# A nanobody against the helical face of a HEPN domain

A phenylalanine stands on a helix of the target, a HEPN domain-containing protein from Bacillales, amid leucines, tyrosines and charged side chains. The binder facing it is a nanobody (VHH). All structures and binding effects described here are computed, and none is measured.

Target sequence: MVMLRKSEEKYESALDDFSKGRYDSCVSNLYYSAFQATTAYMIQQGVLANKHRQVRSFVNKELAKTGLITRESAKLYNRLMDQRSDADYDVQLFEEDEAEGLLTGTKKLLDEIHRLID

Starting nanobody: EVQLVESGGGLVQAGGSLRLSCAASGFTFSPRLMTWYRQAPGKEREWVAAIFSSGNIIYADSVKGRFTISRDNSKNTVYLQMNSLKPEDTAVYYCNVFVRSSSGRPETYWGQGTQVTVSS

Co-folded model of the target and the binder:
């Protein structure tokens, strides 16, 4: 429940960042939104994992491979995680189109996860 | 001066429909993300729907399948069609935009809001 609320707050922050042209911050917040929603589901299922790679493995192996989320949503999760990890040393400039695509794709992923929690 | 004016609110019975409008002026409308928010008594303001300049759309979970956002760039107007209204949809509805004004400062602008009341 707390993690799901945090995920929703991160998504709203990402939308706000997008509206203000802060596309790198938007993408970072989208990753954390997806991570937190996935973690909320994992907690509900009794799966104890808090490392980024463990959560990514769960998305691909337990959600996408089993058909609980779409392959497109899993690819989006992987893209968000990869792009987050590159940010510290080389600024990866996100343009508006890229950030918009990630915003809309992340909303779809969150909707899929929310259906599993409900 | 940037202005946003919401209209179309009112009292409606549960299950009914309303269409909200947000008329915008004082900025270049077509390239901007336009967002609807709502605020119920005693609650924080929450986003409802957003429409990108591309025509892409996102909805909050609570309204998906019942509300439709649209825009008409020739009229500088964004719309929110609200169907299958529930008492929980009772709120003041706001549109918002973030723009750089002619003075150069980027700011978030809100309309005055329009009241929607859904009776059971």
């Amino acid at each position: 429940m707390v993690m799901l609320r945090k995920s929703e707050e991160k998504y709203e922050s990402a939308l706000d960042d997008f509206s203000k042209g802060r596309y790198d911050s938007c993408v970072s917040n989208l990753y954390y939104s997806a991570f937190q929603a996935t973690t909320a589901y994992m907690i509900q299922q009794g799966v104890l994992a808090n490392k980024h790679r463990q959560v990514r493995s769960f998305v691909n192996k337990e959600l996408a491979k089993t058909g609980l989320i779409t392959r497109e949503s899993a690819k989006l999760y992987n893209r968000l995680m990869d792009q987050r990890s590159d940010a510290d040393y080389d600024v990866q400039l996100f343009e508006e189109d890229e950030a918009e695509g990630l915003l809309t794709g992340t909303k779809k992923l969150l909707d899929e996860i929310h259906r599993l929690i409900d | 001066e940037v202005q946003l004016v919401e209209s179309g609110g009112g009292l409606v019975q549960a299950g009914g429909s309303l269409r909200l409008s947000c008329a915008a002026s004082g900025f270049t409308f077509s390239p901007r993300l336009m967002t609807w928010y709502r605020q119920a008594p005693g609650k924080e303001r929450e986003w409802v729907a957003a429409i990108f300049s591309s025509g892409n759309i996102i909805y909050a979970d609570s309204v998906k399948g019942r509300f439709t956002i649209s825009r008409d760039n020739s009229k500088n107007t964004v719309y929110l069609q609200m169907n299958s209204l529930k008492p929980e949809d009772t709120a003041v509805y706001y549109c918002n935009v973030f723009v750089r004004s002619s003075s150069g400062r980027p700011e978030t602008y809100w309309g005055q809001g329009t009241q929607v009341t859904v009776s059971s």

Numbering is sequential along each chain and follows no antibody scheme. Every substitution is in the binder, and each mutant is built on and compared with the running best, initially the starting design.

## CDR2 and position 98

Y59F/F98W is strongly disfavored by the calculation. In the starting design, binder Y59 only grazes target K107, while binder F98, in CDR3, rests against target S19 and K20. The mutant has no reliable pose. Tryptophan may be too bulky here, but its effect cannot be separated from the loss of the hydroxyl at 59.

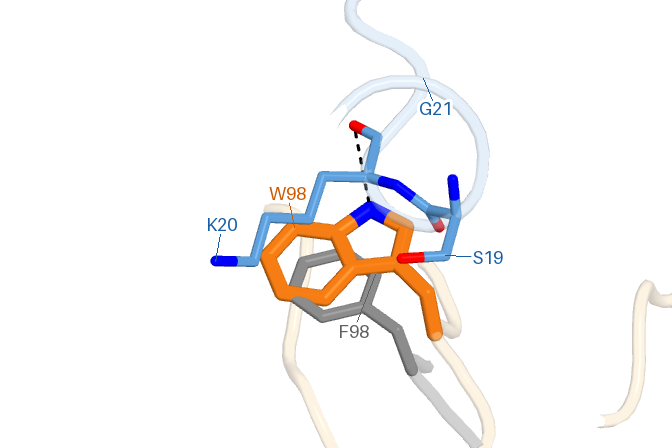
F98W beside target S19, K20 and G21, with the old side chain gray, the new one orange and target residues blue. These views use one predicted model apiece and draw its polar contacts as dashes; the description keeps to bonds found in a majority of the models.

With F52R, predicted affinity falls sharply. Binder F52, in CDR2, lies against target F18, L103, T104 and E100, and no dependable binding mode emerges once it is replaced. Arginine could in principle pair with the glutamate, but this largely nonpolar patch probably suits a neutral ring better.

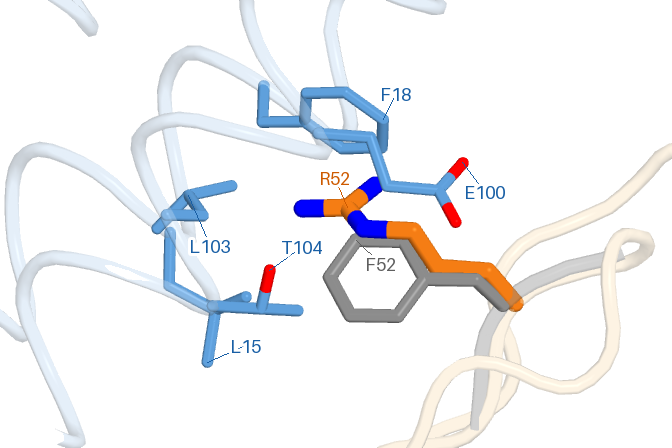
F52R laid onto the earlier pose, with target L15, F18, E100, L103 and T104.

S54Y/F98L also brings a large fall in predicted affinity. The substitutions alter both the CDR2 serine that hydrogen-bonds to target E100 and the ring covering target S19 and K20. The mutant's placement is uncertain, and either change could be responsible.

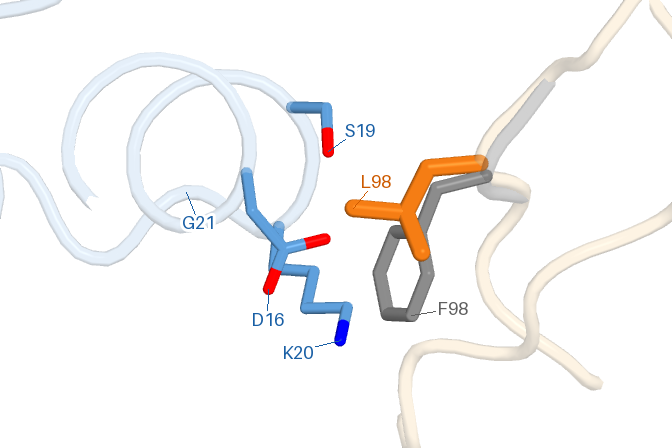
F98L laid onto the earlier pose, near target D16, S19, K20 and G21.

The calculation heavily disfavors F52Y. Only a hydroxyl is added to the ring that meets target F18 and L103, yet the complex can no longer be modelled with confidence. The patch may lack room for that group, or a partner to replace the water it would shed.

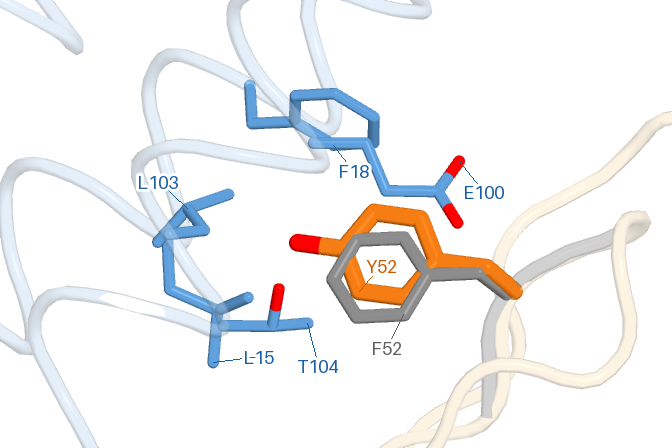
F52Y laid onto the earlier pose, among target L15, F18, E100, L103 and T104.

Predicted affinity falls steeply for F52K, which yields no trustworthy pose. A flexible, charged chain replaces the flat ring against target F18 and L103. As with arginine, the nearby target E100 apparently cannot compensate.

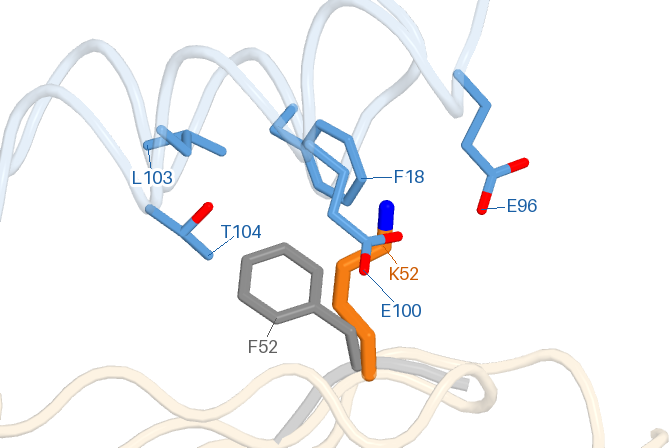
F52K laid onto the earlier pose, with target F18, E96, E100, L103 and T104.

N56E is disfavored by a wide margin in the calculation. Binder N56 hydrogen-bonds to target E100, and glutamate would exchange that donor for a repelling negative charge. This is a plausible explanation, though the mutant offers no reliable structure to check it against.

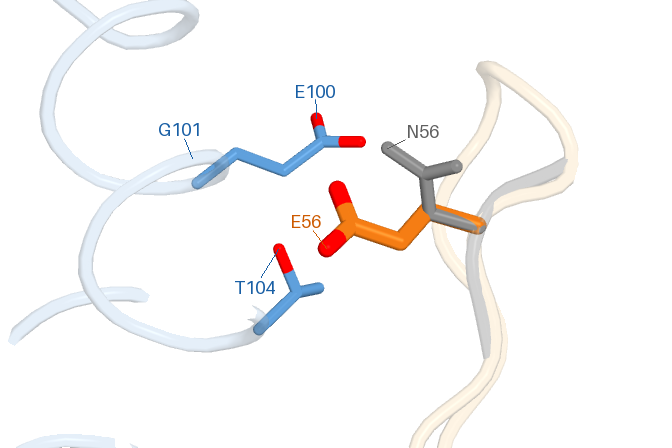
N56E laid onto the earlier pose, facing target E100, G101 and T104.

For S54E, predicted affinity falls, though less steeply. Binder S54 is the other CDR2 partner of target E100, and the pose again becomes uncertain. The same exchange of a hydrogen-bond donor for an acid is the likely cause.

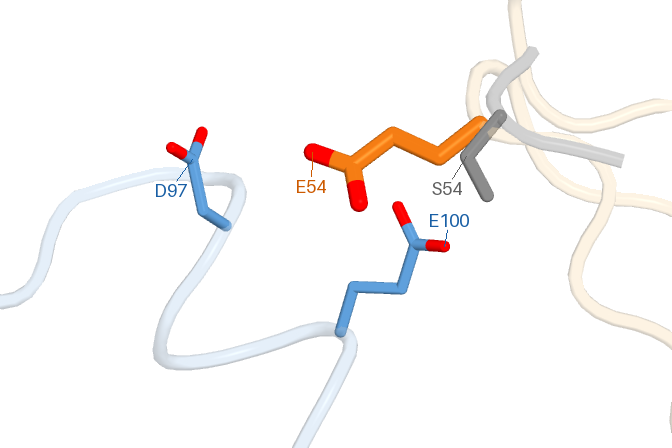
S54E laid onto the earlier pose, near target D97 and E100.

N56G/R100G is strongly disfavored by the calculation. Glycine removes the binder amide that bonds to target E100, while binder R100, in CDR3, has no steady target contact in the starting design. No convincing pose results, and the lost bond and added loop flexibility may both contribute. The starting design remains the running best.

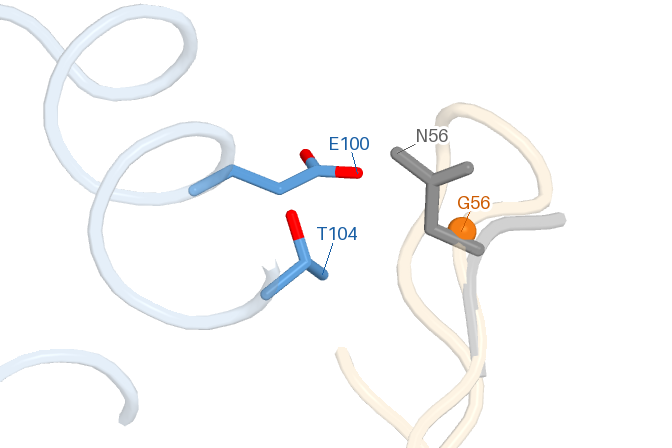
N56G beside target E100 and T104.

## CDR3 and CDR1 along the rim

With F98Y/E107G, predicted affinity rises. Binder Y98 covers target S19 and K20 as phenylalanine did, and position 107 makes no lasting contact before or after. Elsewhere, binder R100 gains a hydrogen bond to target Y23, and binder K64 packs against target D111.

Tyrosine may suit this polar edge, or glycine may let CDR3 settle differently, so neither can take sole credit. Both substitutions enter the running best.

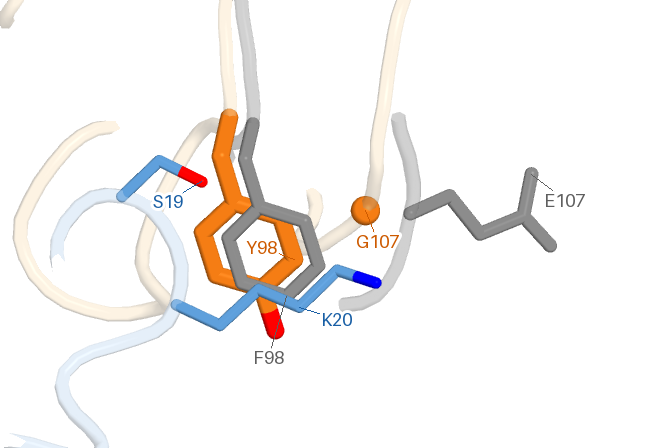
F98Y/E107G, with target S19 and K20.

F29K is favored by the calculation. Neither side chain at this CDR1 position holds a contact with the target. Nearby, however, binder R32 gains packing against target F18 and E96 and a hydrogen bond to target Y23. The R100 bond and K64 packing just gained disappear, as does packing between binder N56 and target T104.

The effect seems indirect, perhaps a shift in CDR1 that presents R32 better. K29 is carried forward.

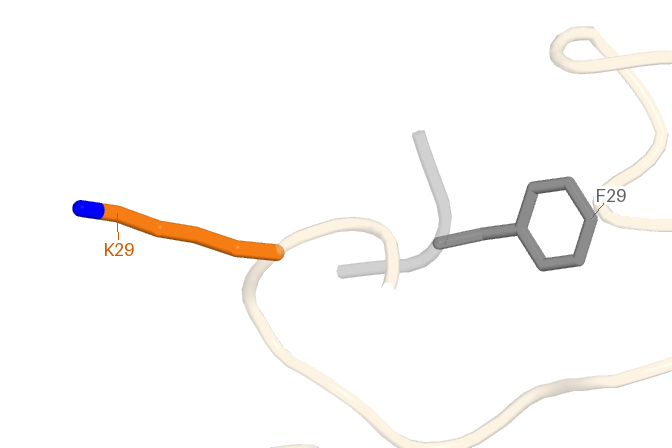
F29K, with the old binder laid onto the new pose and no target residue close enough to draw.

L33M causes a large fall in predicted affinity. Methionine touches target F18 and S19, just as this CDR1 leucine does, but its neighbors rearrange. Binder R32 loses its packing on target F18 and its bond to Y23, and binder F52 leaves target L103.

New contacts form, including binder I58 against target L103 and a hydrogen bond from binder Y98 to the target K20 backbone, but seemingly do not compensate. The branched leucine may hold the surrounding residues in place.

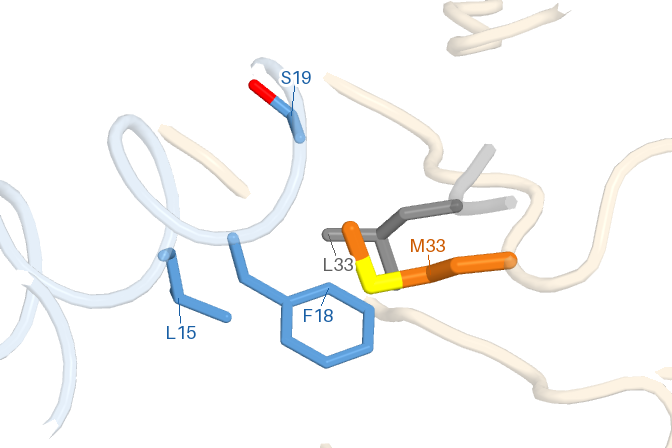
L33M against target L15, F18 and S19.

The calculation disfavors R32H. In the running best, binder R32 lies along target F18, S19, Y23 and E96, hydrogen-bonds to Y23 and the S19 backbone, and forms a salt bridge with E96. Histidine still touches F18 and E96 and finds a hydrogen bond to target E100, but loses the arginine's polar links. Being shorter and mostly neutral, it probably cannot span the same partners.

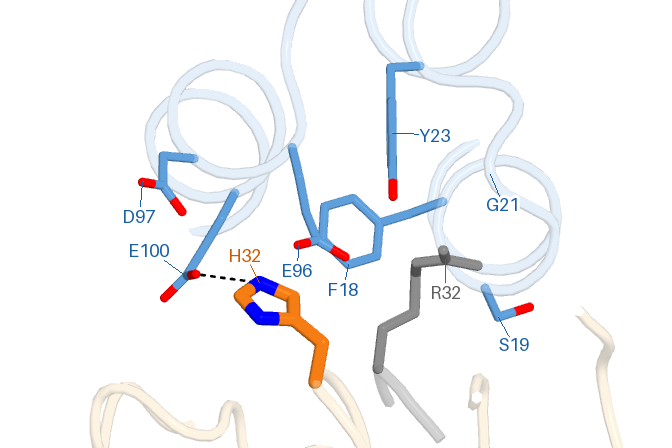
R32H among target F18, S19, G21, Y23, E96, D97 and E100.

## The aromatic center and its border

F52Y, now made on the running best with K29, Y98 and G107, again makes predicted affinity fall sharply. The phenylalanine still meets target F18, E100, L103 and T104, and tyrosine again leaves the pose unresolved. A penalty in both backgrounds suggests a local intolerance of the hydroxyl.

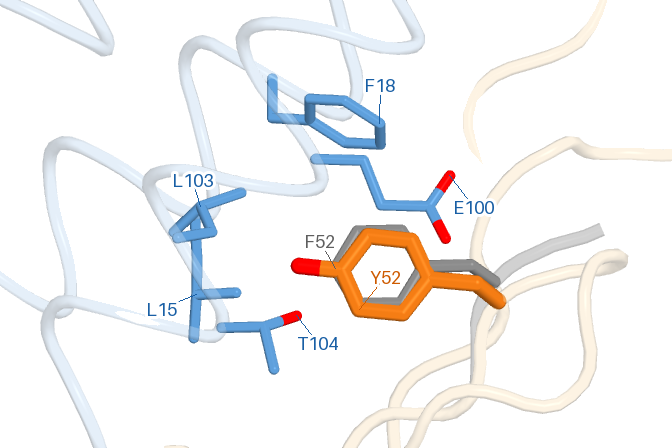
F52Y among target L15, F18, E100, L103 and T104.

R32H/Y98D is disfavored by the calculation. The nanobody takes a different pose, with binder H32 moving from the arginine's site around target Y23 and E96 to target L15 and D16. Binder D98 leaves target S19 and K20 for Y11, L15 and a salt bridge with target K107. That charge pair belongs to another arrangement, so it is no evidence that aspartate suits the original site.

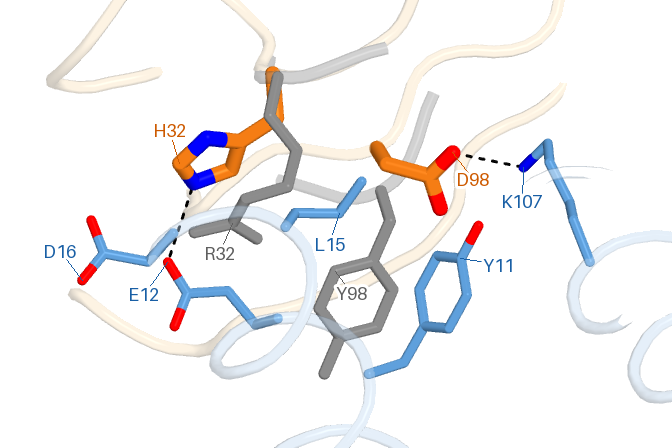
R32H/Y98D, with the old binder laid onto the new pose, near target Y11, E12, L15, D16 and K107.

Predicted affinity falls a long way with R32I/F52K, and no credible pose remains. Isoleucine cannot make the arginine's side-chain hydrogen bonds or salt bridge, and lysine removes the ring beside target F18 and L103. F52K alone is heavily penalized in the starting design, so the cost of R32I is unknown.

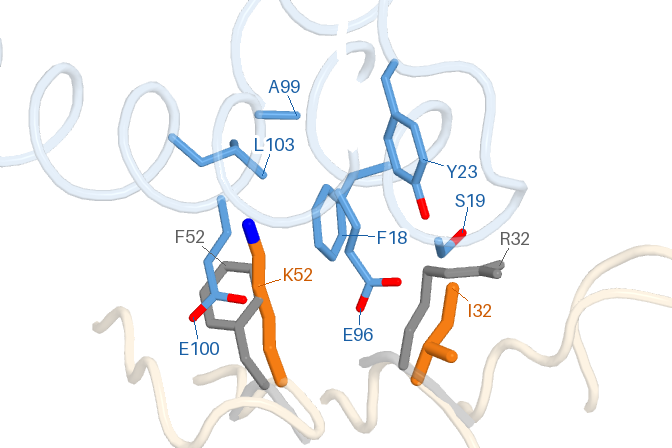
R32I/F52K laid onto the earlier pose, with target F18, S19, Y23, E96, A99, E100 and L103.

## The CDR3 loop

The calculation favors G104S. Binder position 104 has no steady target contact as either glycine or serine. Binder R32 gains packing against target G21, while binder N56 loses packing against target E100 but keeps its hydrogen bond. These small shifts do not clearly explain the result, though serine may restrain the loop. S104 joins the running best.

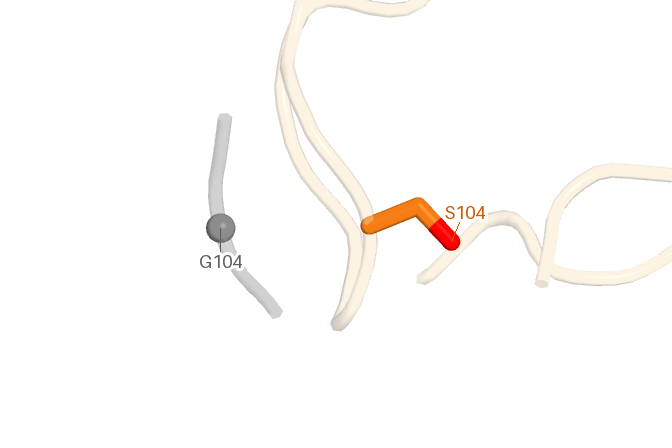
G104S, with the old binder laid onto the new pose and no target residue close enough to draw.

With R100G/T108S, predicted affinity falls sharply. Binder R100 forms a salt bridge with target E96 in the running best, whereas glycine scarcely reaches that residue. Binder position 108 merely shifts from brushing target K20 to brushing S19.

Binder R32 gains salt bridges to target D97 and E100, but gives up its hold on S19 and G21. Losing the R100 charge pair and displacing R32 plausibly explain the fall, although the two substitutions are not tested separately.

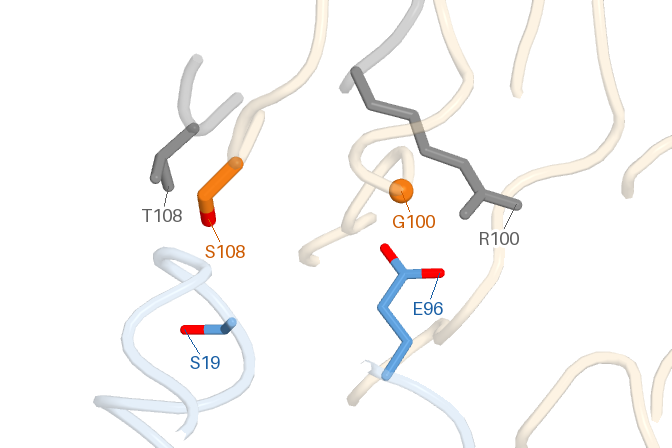
R100G/T108S, with the old binder laid onto the new pose, near target S19 and E96.

## What the target wants from a binder

The best design overall carries F29K/F98Y/G104S/E107G. It is strongly favored over the start by the calculation, and its interface is modelled with confidence.

Final nanobody: EVQLVESGGGLVQAGGSLRLSCAASGFTKSPRLMTWYRQAPGKEREWVAAIFSSGNIIYADSVKGRFTISRDNSKNTVYLQMNSLKPEDTAVYYCNVYVRSSSSRPGTYWGQGTQVTVSS

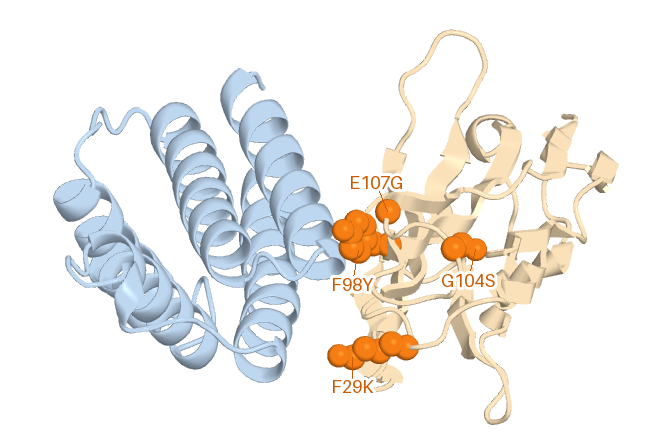
The final complex, with the target pale blue, the binder pale orange and side chains that differ from the start as orange spheres.

The predictions favor a nonpolar center, with binder F52 against target F18 and L103 and binder L33 against target F18 and S19. Binder W47 and I58 extend this surface over target Y11 and L15. Beyond it, binder D61 and K64 pair with target K107 and D111, respectively. These last four positions are never varied, so their preferences remain untested.

At the rim, the predictions favor small, neutral hydrogen-bond donors at binder 54 and 56 for target E100. They also favor arginine at 32, reaching target Y23 and the S19 backbone. With less certainty, they support arginine at 100 for target E96 and tyrosine at 98 over target S19 and K20. Binder K29, S104 and G107 make no steady contact and may act through loop shape, with G107 supported only alongside Y98.

The calculation argues against a charge or hydroxyl at 52, methionine at 33, histidine at 32, and glutamate facing target E100. New salt bridges appear to be poor compensation when the established packing and hydrogen bonds are lost.